User: How can a minibinder satisfy exposed backbone on two strand edges while covering the greasy side chains between them and along a helix? That is the problem posed by this KTSC domain-containing protein from Bosea.

Target: MSEPAKLPEIDVDAADVKRIALTTDPEGGTAIYFEMASGQVMNLVYSPETFAKLEAMLAKANEARAQLSPIQ

Starting binder: DLALDDVEAAYIIRIQFNLEGVTVRQLIEIYRVDDDDDIEYYALQYLTDENGNLYDDDPLAGRAYIEDDGDELTFTIVFDDDYDDLVDFLLDNQ

The predicted pose of the binder on its target:
Amino acid sequence: MSEPAKLPEIDVDAADVKRIALTTDPEGGTAIYFEMASGQVMNLVYSPETFAKLEAMLAKANEARAQLSPIQ
Amino acid sequence: DLALDDVEAAYIIRIQFNLEGVTVRQLIEIYRVDDDDDIEYYALQYLTDENGNLYDDDPLAGRAYIEDDGDELTFTIVFDDDYDDLVDFLLDNQ
């Protein structure tokens, strides 16, 4: 017997979080902590290598948006 | 040594930021993996625009830990290059 359940989907707007904290550990990388108003807590933990990849991904996103929007 | 039928999608998490006028979404897909009666969670993280279009098609991979302490649901996701080989495996199970 199987009725597929809907996957839990969690949508977070960073403007609605109660708290964002950033912790940098020279040995272990970077952790980003989110405390959401809906009761969820998120810890995103990056090694130095994966944080560098995240920064590169964010730079691509920022560059793409700058091409679409006037720069002030 | 995971088999294809031992993996299933468990959570979809979207975190939206406004970074200096740029809207960016972290799209995090968490998969539940049944490894010899041990339940493990793994995550892929993409960055997308506000419409879900990927800025980069190579996700970050990590291991997820999900805790429920009675009042809060906590997700801890540890991203590490050691999980890069899992990207291809997880994508083959989509």
């Amino acid at each position: 017997m199987s009725e597929p359940a809907k996957l839990p989907e969690i949508d977070v707007d960073a403007a609605d979080v109660k708290r964002i904290a950033l912790t940098t550990d020279p040995e272990g990388g970077t952790a980003i902590y989110f405390e959401m108003a809906s009761g969820q807590v998120m810890n995103l933990v990056y090694s130095p290598e994966t944080f560098a990849k995240l920064e590169a991904m964010l730079a691509k996103a920022n560059e793409a948006r700058a091409q679409l929007s006037p720069i002030q | 040594d995971l088999a294809l039928d031992d993996v299933e999608a468990a959570y979809i998490i979207r975190i939206q930021f406004n970074l200096e006028g740029v809207t960016v979404r972290q799209l995090i897909e968490i998969y539940r993996v049944d490894d010899d009666d041990d339940i493990e969670y793994y995550a892929l993280q993409y960055l997308t625009d506000e419409n879900g279009n990927l800025y980069d098609d190579d996700p970050l991979a990590g291991r997820a830990y999900i805790e429920d302490d009675g009042d809060e649901l906590t997700f801890t996701i540890v991203f590490d290059d050691d999980y890069d080989d899992l990207v291809d495996f997880l994508l083959d199970n989509q």

Reply: The starting binder pairs its first strand with target Pro8 to Ala14 and its fifth with Val41 to Ser47, while its middle covers the helix. All structures and binding effects here are computed, not measured.

User: Say the binder gets isoleucine in place of Tyr11, phenylalanine in place of Val24 and isoleucine in place of Leu47. Tyr11 touches target Pro8, Val24 grazes the helix, and Leu47 covers Leu54, Met57 and Leu58. Gain, loss or no real change?

Reply: No real change is predicted. Ile11 shifts to target Ile10, Phe24 meets Leu58, and Ile47 keeps the same partners, suggesting interchangeable hydrophobic packing.

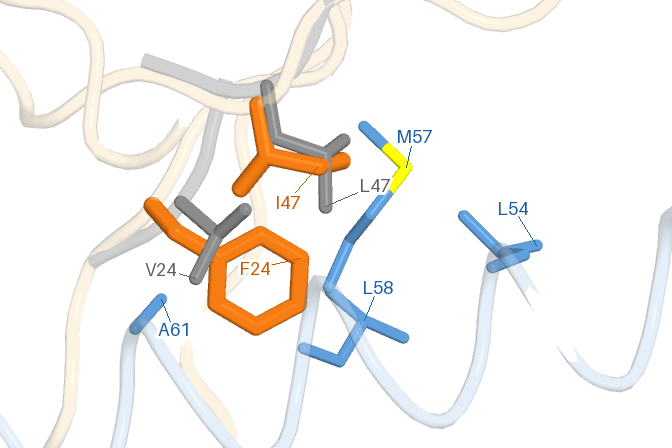
Isoleucine in place of Leu47 and phenylalanine in place of Val24 near target Leu54, Met57 and Leu58, with old side chains gray, new ones orange and the target blue. Dashes in these pictures mark polar contacts in a single prediction; some don't hold up in repeat predictions, and the text doesn't count them.

User: Should alanine in place of Glu8, asparagine in place of Gln16 and isoleucine in place of Val22 count as a gain? Glu8 has no steady partner, Gln16 pairs with target Val12 and Ala14, and Val22 touches Arg65.

Reply: No, predicted binding is neutral. These conservative or peripheral edits preserve those contacts.

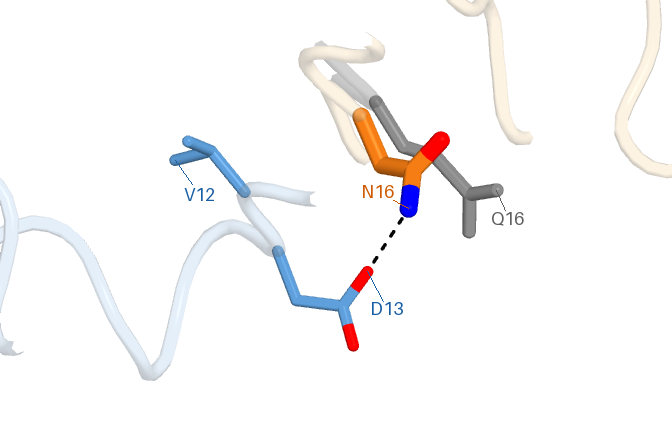
Asparagine in place of Gln16, by target Val12 and Asp13.

User: True or false: tryptophan in place of Ile15, leucine in place of Thr76 and tyrosine in place of Ile77 would outperform the current lead. Ile15 touches target Val12, Phe34 and Met42, Thr76 hydrogen-bonds to Asn43, and Ile77 touches Leu44.

Reply: False, it is predicted to underperform badly. The rings add contacts, but Leu76 cannot make that hydrogen bond, and binder Gln16 loses its backbone pairing. Bulk may pry the strands apart.

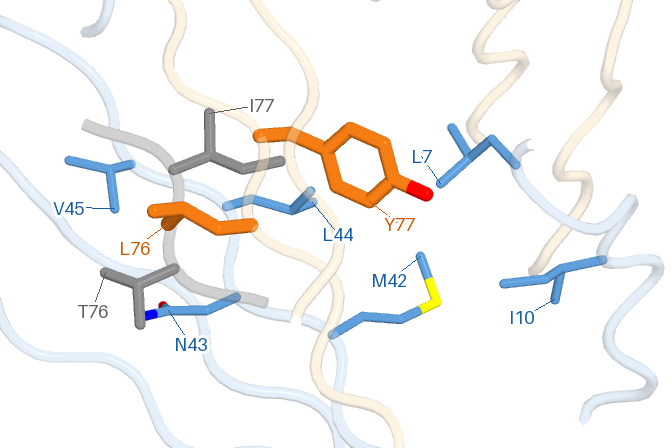
Tyrosine in place of Ile77 and leucine in place of Thr76, by target Met42, Asn43 and Leu44.

User: Take methionine in place of Arg14, glutamine in place of Asp58 and glutamine in place of Glu72. Arg14 forms salt bridges with target Glu9 and Asp11; the others hardly touch. Gain, loss or neither?

Reply: Neither, as modelled. Met14 loses the bridges but keeps its backbone bonds, and Gln72 meets target Val41. The bridges appear dispensable.

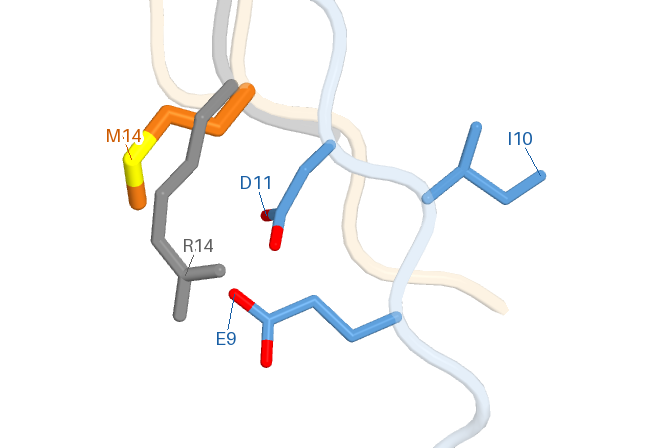
Methionine in place of Arg14, by target Glu9 and Asp11.

User: Is leucine in place of Phe17, methionine in place of Leu73 and glutamate in place of Asp80 a gain? Phe17 touches target Ala14 and Phe34, Leu73 pairs with Val41, and Asp80 grazes Ser47 and Thr50.

Reply: No, it is predicted to be neutral. Leu17 still covers target Phe34 and Met73 keeps the pairing, which may suffice.

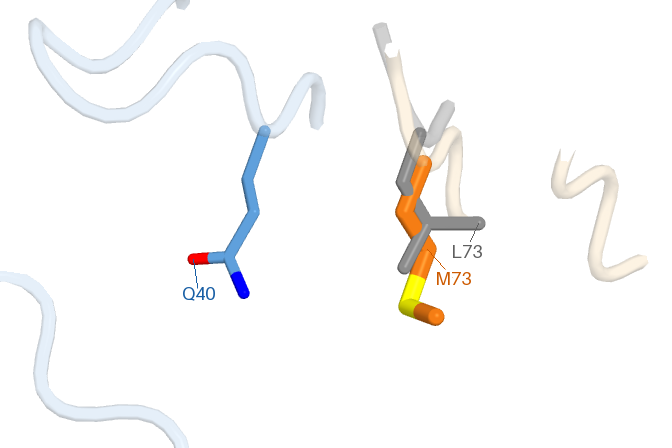
Methionine in place of Leu73, by target Gln40.

User: True or false: tryptophan in place of Ala10, asparagine in place of Gln16 and tryptophan in place of Gln26 would beat the current lead. Ala10 grazes target Leu7 and Pro8, Gln16 pairs through its backbone, and Gln26 hydrogen-bonds to Tyr46.

Reply: True, it is predicted to win, and all three edits carry forward. Trp26 packs against target Ile32, Leu44 and Leu54, Asn16 adds hydrogen bonds to Asp11 and Val12, and Trp10 remains marginal. Filling a greasy hollow plausibly helps, though no edit is isolated.

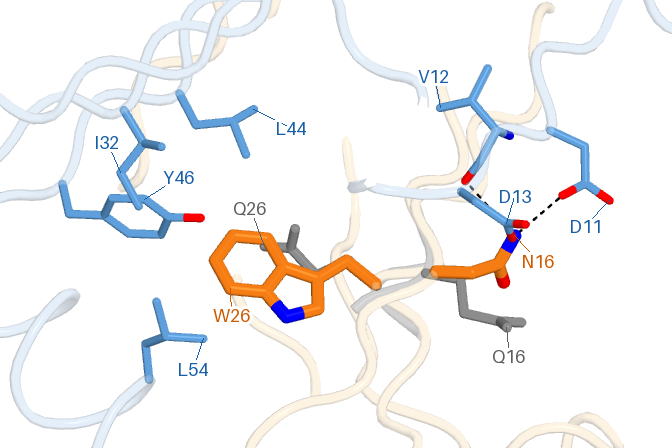
Asparagine in place of Gln16 and tryptophan in place of Gln26, by target Asp11, Ile32, Leu44 and Leu54.

User: Consider methionine in place of Phe17, valine in place of Leu60 and leucine in place of Asp81. Phe17 covers target Ala14 and Phe34, Leu60 touches Tyr46, Lys53, Leu54 and Met57, and Asp81 bridges to Lys53. Gain, loss or neither?

Reply: A predicted loss. Val60 gains target Thr50 but misses Tyr46 and Leu54, Met17 makes only glancing contact, and the bridge disappears. Thinner packing may be responsible.

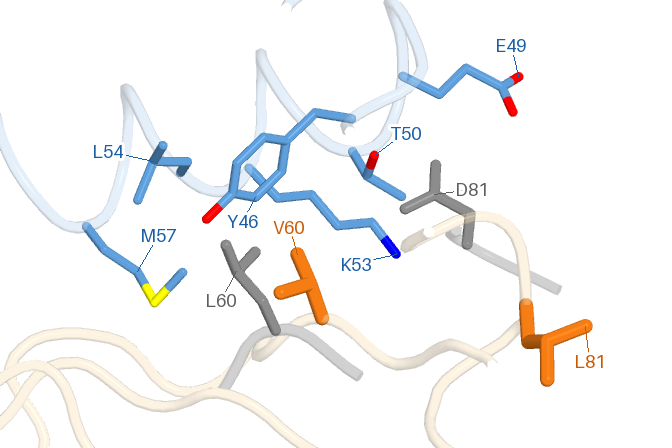
Valine in place of Leu60 and leucine in place of Asp81, by target Tyr46, Lys53 and Leu54.

User: Does tyrosine in place of Ile15, arginine in place of Tyr46 and isoleucine in place of Val78 gain binding? Ile15 sits among target Val12, Ala14, Phe34, Met36 and Met42, binder Tyr46 grazes Met57, and Val78 touches Val45.

Reply: No, it loses predicted binding. Arg46 has no steady partner and Ile78 keeps its contact. Tyr15 loses target Ala14 and Phe34, again suggesting that rings fit poorly here.

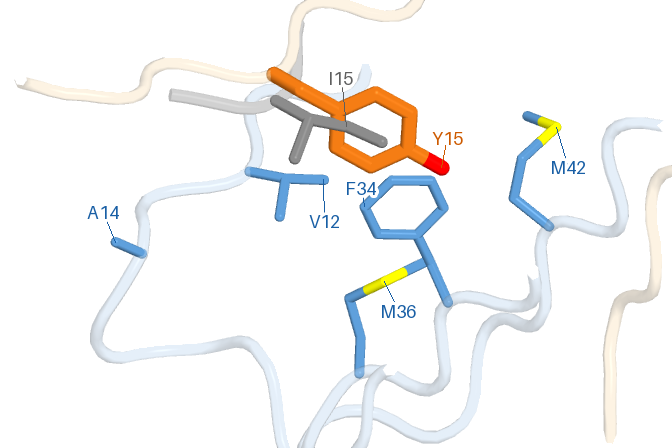
Tyrosine in place of Ile15, by target Val12, Phe34 and Met42.

User: True or false: phenylalanine in place of Val22, proline in place of Leu73 and asparagine in place of Thr74 would outperform the current lead. These touch target Arg65, Gln40 and Val41, respectively, and Leu73 also pairs with Val41.

Reply: True in the prediction, and this mutant becomes the current lead. Phe22 spans target Ala61 and Arg65, Pro73 hydrogen-bonds through its backbone to Gln40, and Asn74 bonds to the Val41 backbone. Broader helix coverage and a secured strand end could both contribute.

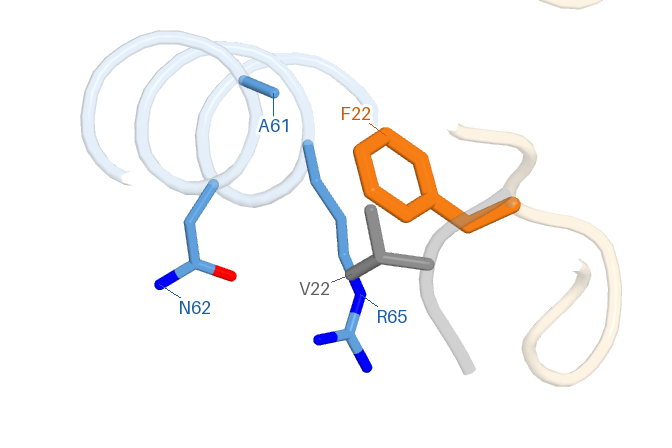
Phenylalanine in place of Val22, by target Ala61 and Arg65.

User: Say we use valine in place of Ile13, tryptophan in place of Leu60 and phenylalanine in place of Ile77. These touch target Met42, Tyr46 plus the helix, and Leu44, respectively. Gain, loss or neither?

Reply: A large predicted loss. Val13 adds target Ile10, Trp60 finds no new partners, and Phe77 loses Leu44. The rings may be too big.

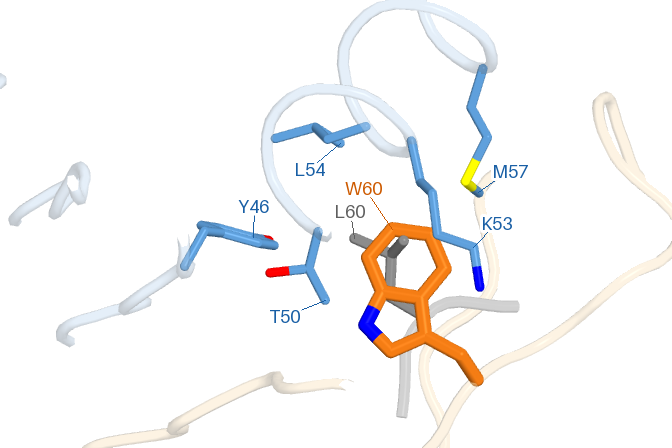
Tryptophan in place of Leu60, by target Tyr46, Lys53, Leu54 and Met57.

User: Is valine in place of Ile12, arginine in place of Ile28 and tyrosine in place of Phe79 a gain? Ile12 covers target Leu7 and pairs with Pro8 and Ile10, Ile28 touches Leu44, and Phe79 touches Leu44, Tyr46 and Thr50.

Reply: No, predicted binding falls sharply. Val12 loses target Leu7 and Pro8, and Tyr79 loses a backbone bond to Thr50. Arg28 puts charge against greasy Met42, which is probably costly.

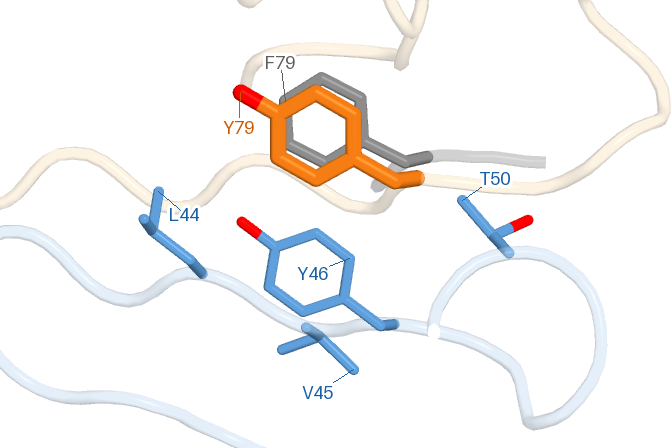
Tyrosine in place of Phe79, by target Leu44, Tyr46 and Thr50.

User: True or false: alanine in place of Asp5, aspartate in place of Glu20 and phenylalanine in place of Tyr55 would beat the current lead. Only Tyr55 makes steady contact, with target Ala61 and Ala64.

Reply: False, a tie is predicted. Phe55 covers both alanines, so the hydroxyl seems unnecessary.

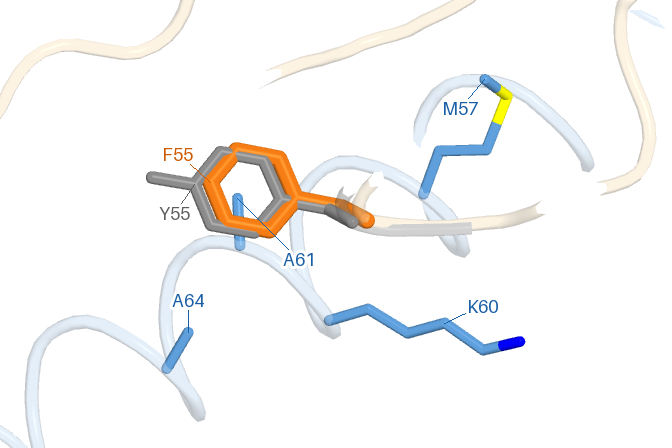
Phenylalanine in place of Tyr55, by target Ala61 and Ala64.

User: Take tryptophan in place of Phe17, methionine in place of Ile77 and tyrosine in place of Phe79. Phe17 covers target Ala14 and Phe34, and the others share Leu44. Gain, loss or neither?

Reply: Loss, as computed. Trp17 trades target Ala14 for Ile20, Met77 adds Met42, and Tyr79 leaves Leu44. Larger side chains may unsettle a close fit.

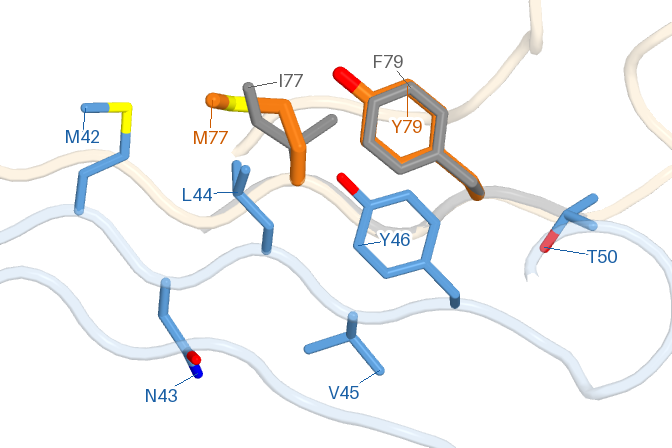
Tyrosine in place of Phe79 and methionine in place of Ile77, by target Met42, Leu44 and Tyr46.

User: Should proline in place of Tyr11, lysine in place of Asp58 and lysine in place of Asp80 count as a gain? Tyr11 lies along target Pro8 to Ile10; both aspartates barely reach the target.

Reply: No, a steep drop is predicted. Pro11 shifts to target Leu7 and Pro8, while the lysines stay peripheral. Proline may distort the pairing strand, or the added positive charge may hurt.

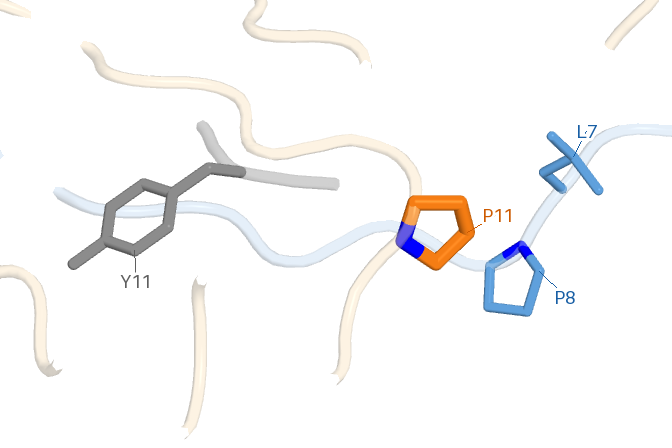
Proline in place of Tyr11, by target Leu7 and Pro8, with the old binder overlaid on the new pose.

User: True or false: tyrosine in place of Ile12, tyrosine in place of Ile13 and valine in place of Tyr55 would outperform the current lead. These cover target Leu7, Met42 and the Ala61/Ala64 patch, respectively.

Reply: False, it is expected to underperform. Tyr12 loses its packing and backbone pairing, Tyr13 moves to target Ile10, and Val55 reaches only Ala61. The first strand seems to peel away.

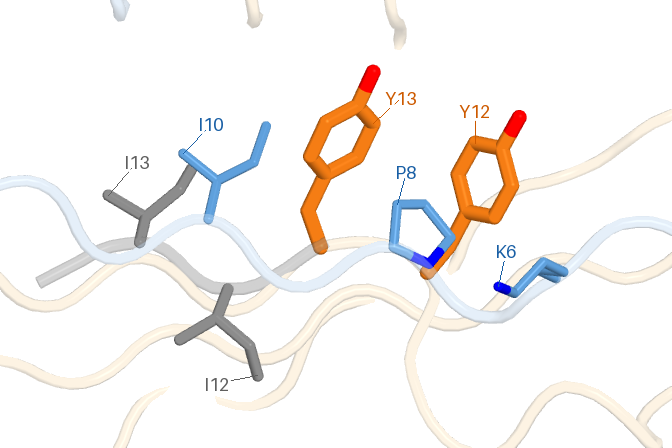
Tyrosine in place of Ile12 and of Ile13, by target Pro8 and Ile10, with the old binder overlaid on the new pose.

User: Consider alanine in place of Trp10, glutamine in place of Phe17 and threonine in place of Asn74. Trp10 grazes target Leu7 and Pro8, Phe17 covers Ala14 and Phe34, and Asn74 bonds to Val41. Gain, loss or neither?

Reply: A large modelled loss. Ala10 stays marginal, Thr74 loses the hydrogen bond, and polar Gln17 has no steady contact. Uncovering target Phe34 is one likely cost.

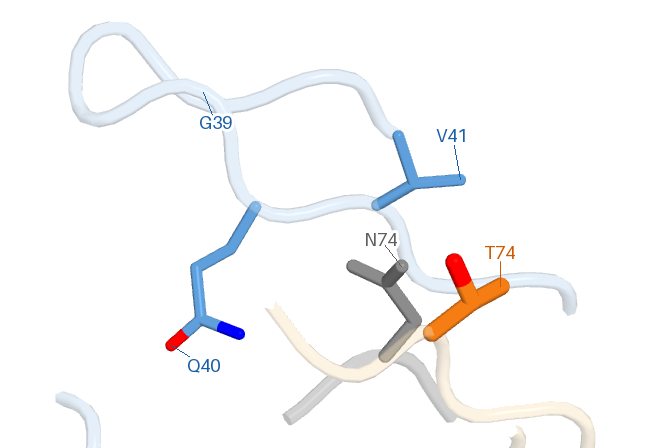
Threonine in place of Asn74, by target Gln40 and Val41.

User: Is arginine in place of Tyr55, glycine in place of Val78 and tyrosine in place of Phe79 a gain? Tyr55 covers target Ala61 and Ala64, Val78 grazes Val45, and Phe79 touches Leu44, Tyr46 and Thr50.

Reply: No, predicted binding weakens. Tyr79 keeps its contacts, but Arg55 only brushes target Ala61, and flexible Gly78 may loosen the strand.

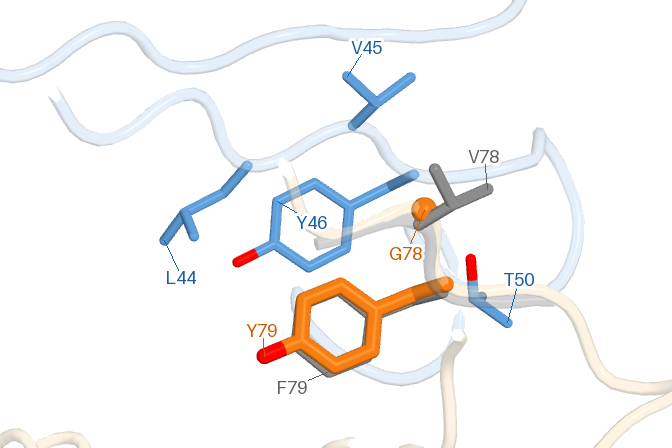
Tyrosine in place of Phe79 and glycine in place of Val78, by target Leu44, Val45 and Tyr46.

User: Which design is best overall, and what does this target want?

Reply: The best carries Trp10, Asn16, Phe22, Trp26, Pro73 and Asn74, and its predicted binding is far better than the starting binder's.

Final binder: DLALDDVEAWYIIRINFNLEGFTVRWLIEIYRVDDDDDIEYYALQYLTDENGNLYDDDPLAGRAYIEDDGDEPNFTIVFDDDYDDLVDFLLDNQ

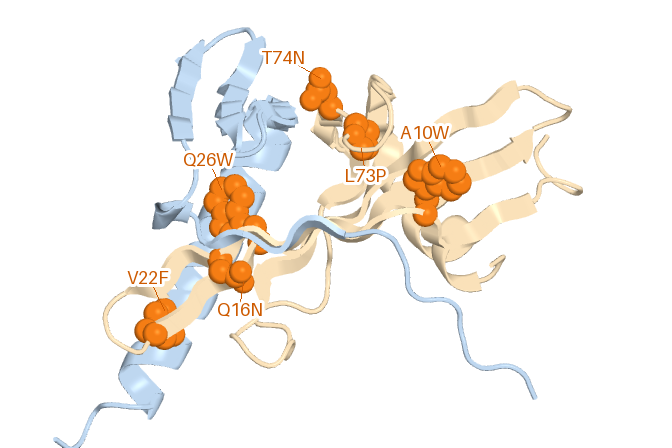
The final complex, with the target pale blue, the binder pale orange and changed side chains as orange spheres.

Edits come in groups, so individual preferences are inferred. The predictions favor intact backbone pairing at binder positions 12 to 16 and 75 to 79, supported by hydrogen bonds from Asn16 and Asn74. They favor isoleucine at 12, 15, 28 and 77, leucine at 60, leucine or isoleucine at 47, phenylalanine or leucine at 17, and phenylalanine at 79. Rings suit binder 26, over target Ile32, Leu44 and Leu54, and 22 and 55, along the helix. They disfavor rings at 12, 15, 60 and 77, polar or charged side chains at 17 and 28, and proline or glycine within the pairing strands.